Designing a minibinder against a Facklamia languida DUF1893 protein

The binder covered a stretch of the DUF1893 domain-containing protein from Facklamia languida that ran from the end of an early helix, across a glycine-rich loop, to the C-terminal helix. All structures and effects on binding described here were computed, and none was measured at the bench.

Target: MKGIELAKEVLVQEVAALVVVRDQEVLYVRHGGGLRPLFDLVQEVGQDLAGSVIADKLTGQAAARLYQEVGIVEVFAYTMSAKAREILDQAGIKYQTDRIVDKIMNRTQDDLCPMEKIAEGSTSNQEMMAKIQAFFDQVDLKKHKN

Starting binder, 77 residues: MSEEERRRILKEFLIMYYEIEDAEEFSPEPMSDEEEFLLAMIRVALKELYKDISEERFEKLKALFDKFFKLIEEKKQ

This is the structural model for those sequences.
């Protein structure tokens, strides 16, 4: 079984947010909303993810830039944005998806998803990652009063 | 209902689950215990539907989603 096919199978079986496979072995299965599962994994593991393939629930520009940053070689996502596809193509990262959308929107459909806004407004991956961390720090402060 | 249509509907439910989970991740308020429990039940129901696609499991999953959305709608008021 190809690594990407194993990753896709586990994604469905576990109803996971993210599955990482390398050398036909499942390395990580992560749950949770938004970009947080991927962002946390990138921060925790970093370049040791290199050469892995990923099955993802949803891949936008922010996710694609993170994949490029840590050397992911193939991605599946149920839904992928047009900008994410462009980034993956330019990086030489293979991809599969069930659906391409123009943009990943927020819940009310009147603006981009917060992570996509941050990515669009960031010229470097380092800037993007710092802004994403700041965003999650603020969310966590609101949820953890005192 | 054909197996192809059942698989298409499973994907639609998966997307809906992920949209709910994403919306809750960006919410400044934590989920209530009832909301957390219903989302956990939805995830389990999705896993079971993947193993054995049946009309009964589709209706159970739909009912769980309906309960969750009713809770969210009541919260807005």
């Amino acid at each position: 079984m190809k690594g990407i096919e194993l990753a896709k199978e586990v994604l469905v079986q576990e109803v996971a947010a993210l599955v990482v496979v390398r050398d036909q072995e499942v390395l990580y299965v992560r749950h949770g909303g938004g970009l947080r599962p991927l962002f946390d994994l990138v921060q925790e593991v970093g370049q040791d993810l290199a050469g892995s393939v990923i099955a993802d629930k949803l891949t936008g520009q922010a996710a694609a830039r993170l994949y490029q940053e840590v050397g992911i070689v193939e991605v599946f996502a149920y839904t992928m944005s047009a900008k994410a596809r462009e980034i993956l193509d330019q990086a030489g990262i293979k991809y599969q998806t069930d659906r391409i959308v123009d943009k990943i929107m927020n819940r009310t459909q009147d603006d981009l998803c917060p992570m996509e806004k941050i990515a669009e407004g960031s010229t470097s991956n380092q800037e993007m990652m710092a802004k994403i961390q700041a965003f999650f720090d603020q969310v966590d402060l609101k949820k953890h009063k005192n | 209902m054909s197996e192809e249509e059942r698989r298409r509907i499973l994907k639609e439910f998966l997307i809906m689950y992920y949209e709910i989970e994403d919306a809750e991740e960006f919410s400044p308020e934590p989920m209530s215990d009832e909301e957390e429990f219903l989302l956990a039940m939805i995830r389990v129901a999705l896993k079971e539907l993947y193993k054995d696609i049946s009309e009964e499991r589709f209706e159970k999953l739909k009912a769980l989603f309906d309960k969750f959305f009713k809770l969210i709608e009541e919260k807005k008021q």

The binder met this surface mainly through its first two helices. Each round altered the parent, meaning the best design so far. Substitutions are always in the binder, and the residues they contact belong to the target.

Round 1. L10F/Y50H changed a helix 1 leucine with no steady contact and a helix 2 tyrosine lying against target V12 and Q13. The pair seemed to enhance predicted affinity and became the parent. H50 kept both contacts, F10 reached V12, and binder L14 picked up Y78. Extra nonpolar burial may have helped, though the two effects could not be separated.

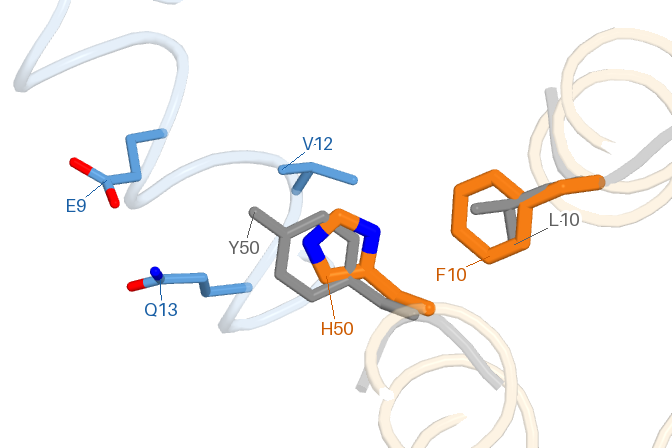
L10F/Y50H near target E9, V12 and Q13, with old side chains gray, new ones orange and target residues blue. Throughout, dashed lines are the polar contacts of just the one model drawn; a bond that most other predictions lack is treated as absent in the text.

Round 2. L14F/A23V enlarged two helix 1 residues, the leucine against target V15 and Y78 and the alanine against R107. The computed verdict was a large loss. Both replacements kept those partners, but binder E25 lost a backbone hydrogen bond to K143, and binder H50 left Q13. The added bulk may have shifted the helices.

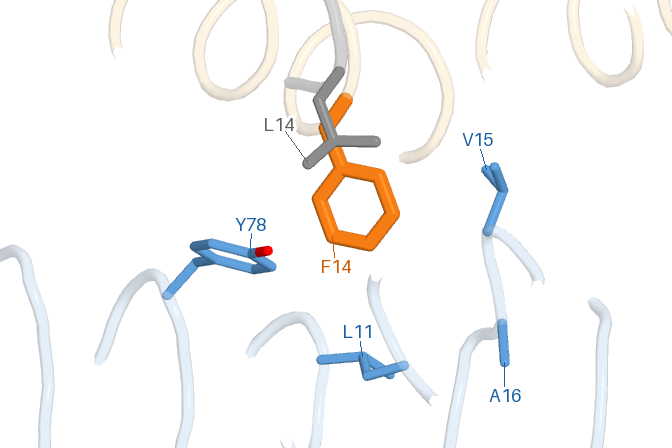
L14F with target L11, V15, A16 and Y78.

Round 3. E21A/E25K replaced two helix 1 glutamates. The first lay over target G32 and G33; the second touched G33, formed a salt bridge with R36 and made a backbone hydrogen bond to K143. With both changes, binding was expected to be much poorer. Each new residue only grazed G33. Uncovering the loop and swapping an arginine's acidic partner for a lysine were both plausible costs.

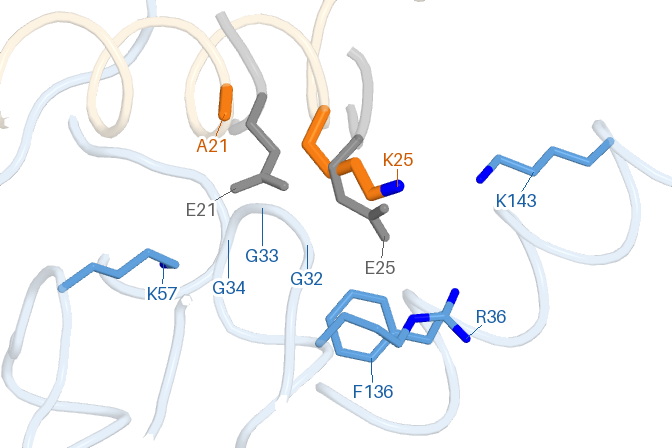
E21A/E25K around target G32, G33, G34 and R36.

Round 4. Y18E/E25Q neutralized that same glutamate and replaced a helix 1 tyrosine that touched target V15, A16, K57 and Y78 and hydrogen-bonded to the A16 backbone. This appeared to diminish predicted affinity sharply. The binder could not be placed reliably, so no new contacts could be read. Losing the ring and the salt bridge together probably removed too much anchoring.

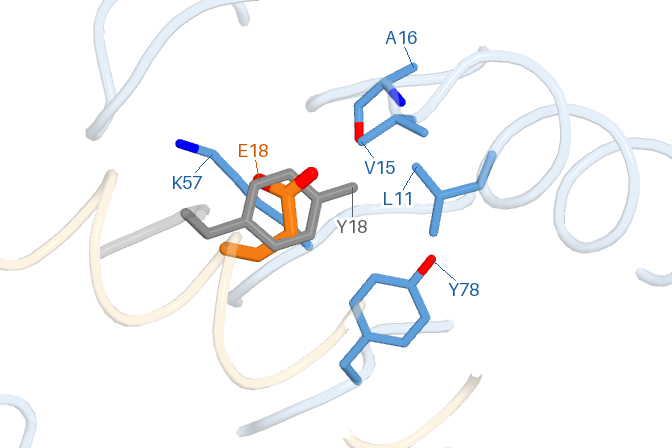
Y18E with target L11, V15, A16, K57 and Y78.

Round 5. L14M/A23E returned to the leucine on target V15 and Y78 and the alanine beside R107. The prediction came back as a loss. M14 held only Y78, E23 touched R107 without forming a salt bridge, and binder R43 lost its hydrogen bond to H31. Leucine's shape may have fitted best between the valine and the ring.

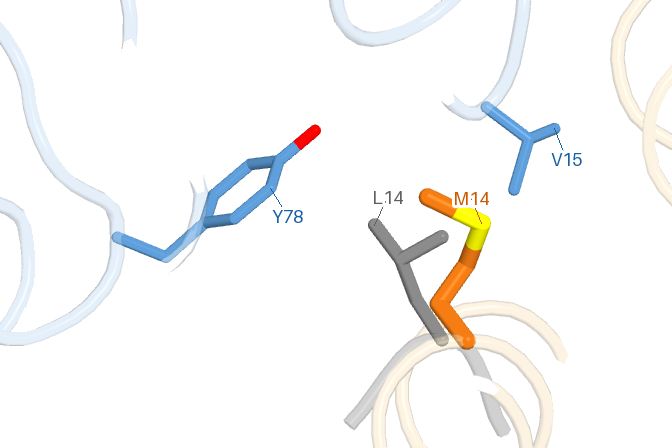
L14M beside target V15 and Y78.

Round 6. P28S/R43K changed a loop proline that brushed target K142 and K143, and a helix 2 arginine that touched V15, hydrogen-bonded to H31 and held E14 by a salt bridge and a backbone hydrogen bond. Binding was predicted to be better, and this became the parent. S28 had no steady partner, while K43 kept only V15 and H31. With contacts lost and none gained, the interface offered no explanation.

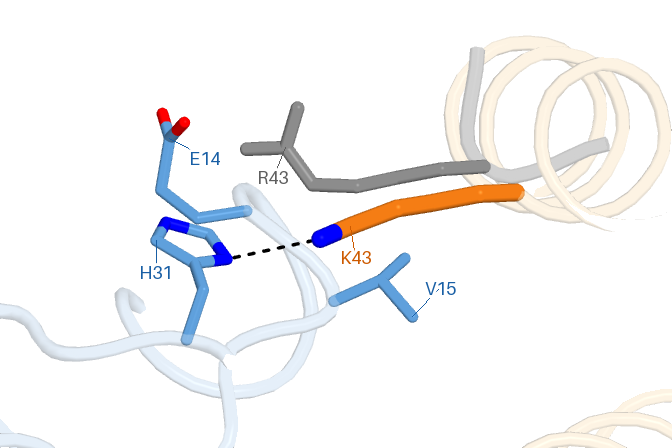
R43K with target E14, V15 and H31.

Round 7. A23D, alone, put an acid in place of the alanine against target R107. It seemed to diminish modelled affinity. D23 touched the arginine but formed no salt bridge. Binder D22 rearranged, giving up G34 and meeting L58, and binder L14 left V15. Since the valine and glutamate variants had also fallen short, this position probably preferred a small residue.

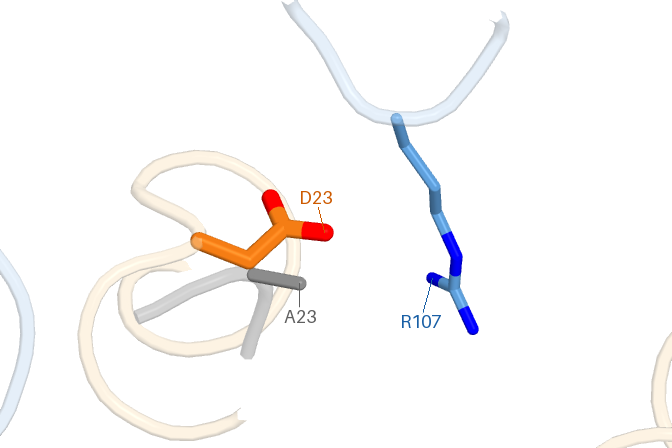
A23D beside target R107.

Round 8. K47Y/H50L replaced the helix 2 lysine salt-bridged to target E14 and the histidine on V12 and Q13. The computed result was a large loss. Y47 lay against V15 instead, L50 kept only V12, and binder F10, L14 and L46 each lost a contact with the two valines. Removing the charge pair may have unseated this end of the interface.

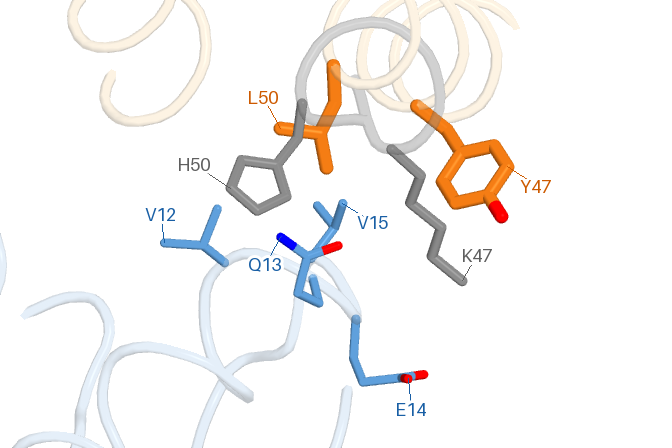
K47Y/H50L along target V12, Q13, E14 and V15.

Round 9. E24R/K47T changed a helix 1 glutamate with no steady partner, along with the lysine paired with target E14. With these in place, binding was expected to be poorer. R24 found no lasting contact, T47 touched only V15, and binder E21 and D22 lost some packing on the glycine loop. The missing salt bridge was the likely common factor with round 8.

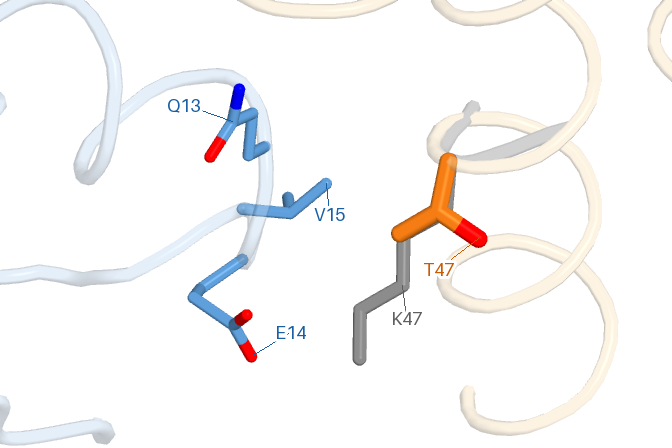
K47T with target Q13, E14 and V15.

Round 10. F26D/H50F replaced the histidine on target V12 and Q13 and the phenylalanine ending helix 1, which sat among G34, C113, P114, M115 and F135. The pair appeared to weaken predicted binding. F50 kept both partners, whereas D26 hardly reached P114. That made the aspartate the likelier cause, being short and charged in a largely nonpolar pocket.

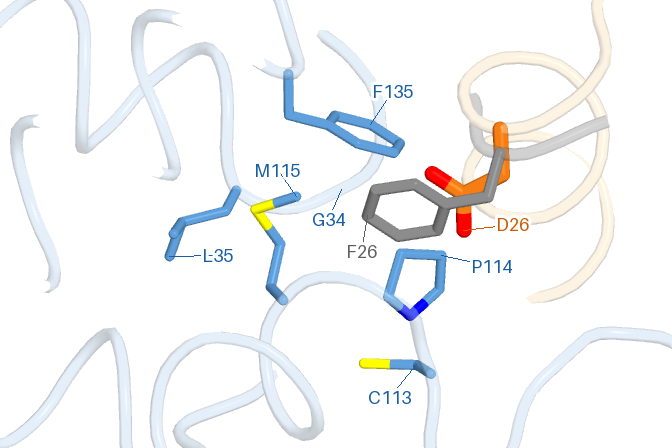
F26D with target G34, L35, C113, P114, M115 and F135.

Round 11. Y18E/D22F changed the tyrosine spanning target V15, A16, K57 and Y78, and a helix 1 aspartate that hydrogen-bonded to the G34 backbone and paired with K57. The verdict was a large predicted loss. E18 kept only K57 and Y78. F22 spread across G34, K57, L58, I104 and C113 and made a main-chain hydrogen bond to G34. This broader packing apparently could not repay the lost tyrosine and salt bridge.

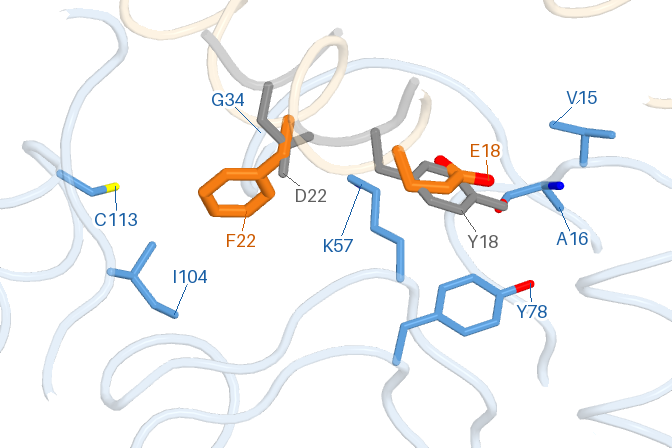
Y18E/D22F among target V15, A16, G34, K57, Y78, I104 and C113.

Round 12. E24D shortened the helix 1 glutamate that lacked a steady partner. Binding was expected to be comparable, and the parent stayed. D24 made a backbone hydrogen bond to target K143, to no evident benefit, suggesting that the length of this acid mattered little.

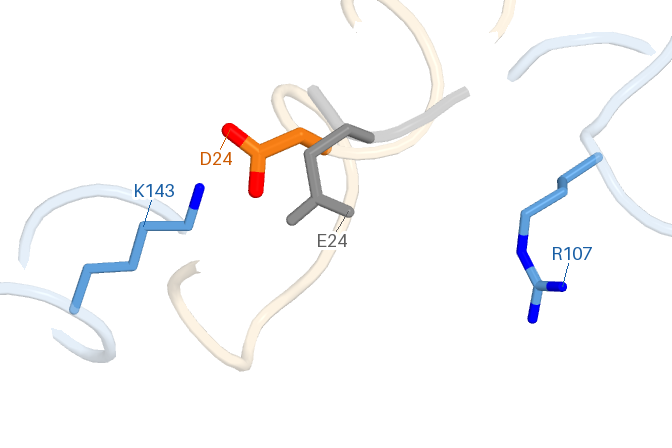
E24D near target R107 and K143.

Round 13. F26Y added a hydroxyl to the ring seated among target G34, C113, P114, M115 and F135. It seemed to enhance predicted affinity and became the parent. Y26 kept all those contacts, reached F136 and hydrogen-bonded to the L35 backbone. Binder I15 also met Y78, and binder K47 regained V15. Tyrosine probably suited the pocket by filling it while satisfying a main-chain polar group.

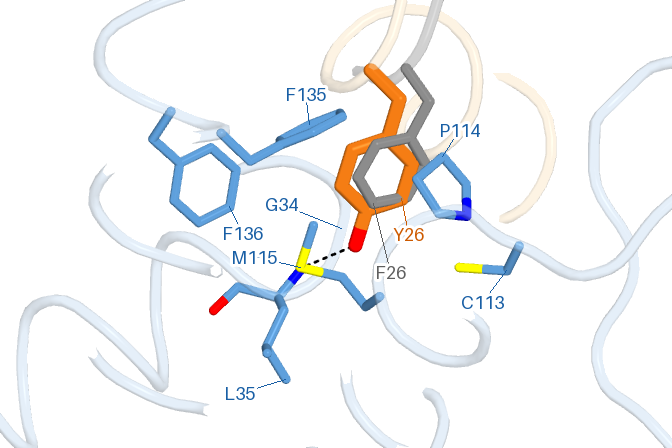
F26Y with target G34, L35, C113, P114, M115, F135 and F136.

Round 14. F10I replaced the helix 1 ring resting on target V12. It came out as a computed loss. I10 made no steady contact, and binder I15 lost Y78. Like the original leucine, isoleucine apparently lacked the reach, which supported a role for F10 in round 1.

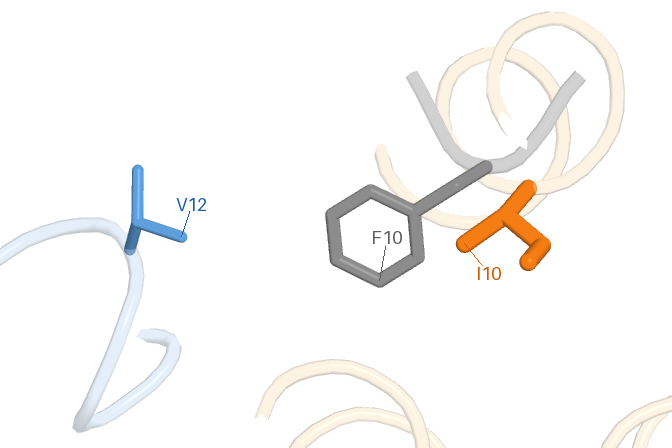
F10I near target V12.

Round 15. L14Q/E21I changed the leucine on target V15 and Y78 and the glutamate over G32 and G33. With this pair, binding was predicted to be poorer. Q14 packed against Y78 and hydrogen-bonded to it but left V15, I21 kept only G33, and binder F10 and I15 lost their contacts. One polar bond probably did not compensate for that much packing.

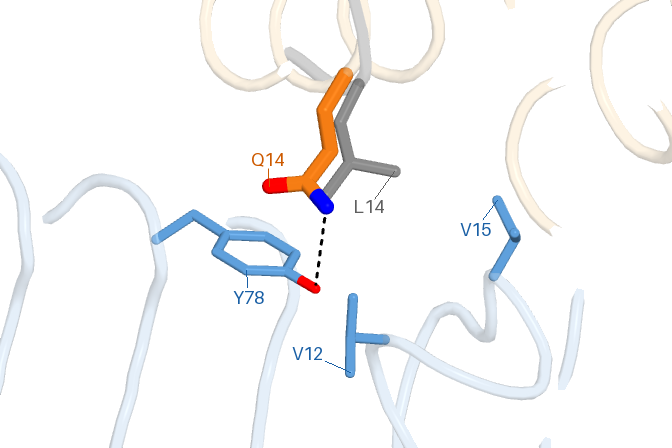
L14Q with target V12, V15 and Y78.

Round 16. K11E/L14Q changed the same leucine and a helix 1 lysine that had paired with target D98 at the start but now scarcely touched it. This seemed to diminish predicted affinity greatly. Q14 again held Y78 without V15, while E11 lay against Y78 and close to D98. Repulsion between the two acids plausibly added to the cost.

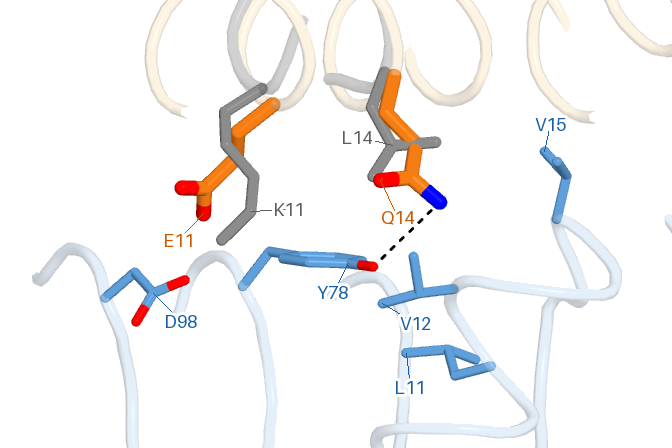
K11E/L14Q with target L11, V12, V15, Y78 and D98.

The best design came from round 13 and carried L10F/F26Y/P28S/R43K/Y50H. It was predicted to bind far better than the start, with a confidently modelled interface.

Final binder: MSEEERRRIFKEFLIMYYEIEDAEEYSSEPMSDEEEFLLAMIKVALKELHKDISEERFEKLKALFDKFFKLIEEKKQ

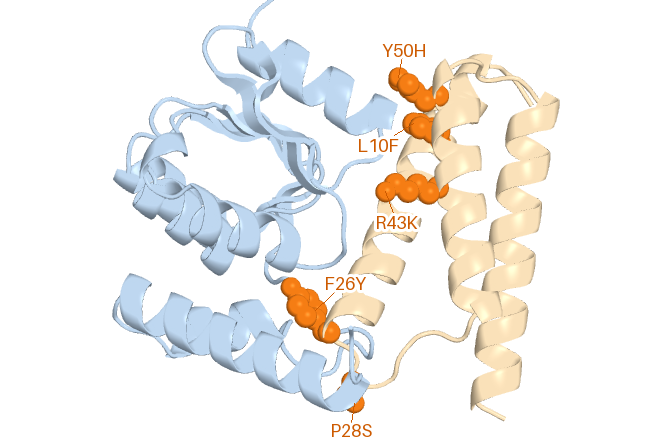
The final complex, with the target pale blue, the binder pale orange and side chains that differ from the start as orange spheres.

The predictions favored three aromatics on binder helix 1: F10 reaching target V12, Y18 spanning V15, A16, K57 and Y78, and Y26 filling the pocket by M115 and F135 while bonding to the L35 backbone. They also favored keeping binder L14 between V15 and Y78, E21 over the glycine loop, and a small residue at 23. The preferred charges complemented the target's, with binder D22 facing K57, E25 facing R36 and K47 facing E14. Binder S28, K43 and H50 arrived in favorable pairs, but their individual worth remained unknown.

The changes to avoid were acids at binder positions 11, 18, 23 and 26, and giving up salt bridges for extra packing. The evidence was most direct at 10, 23 and 26, where single substitutions moved the prediction; the other preferences rested on paired changes.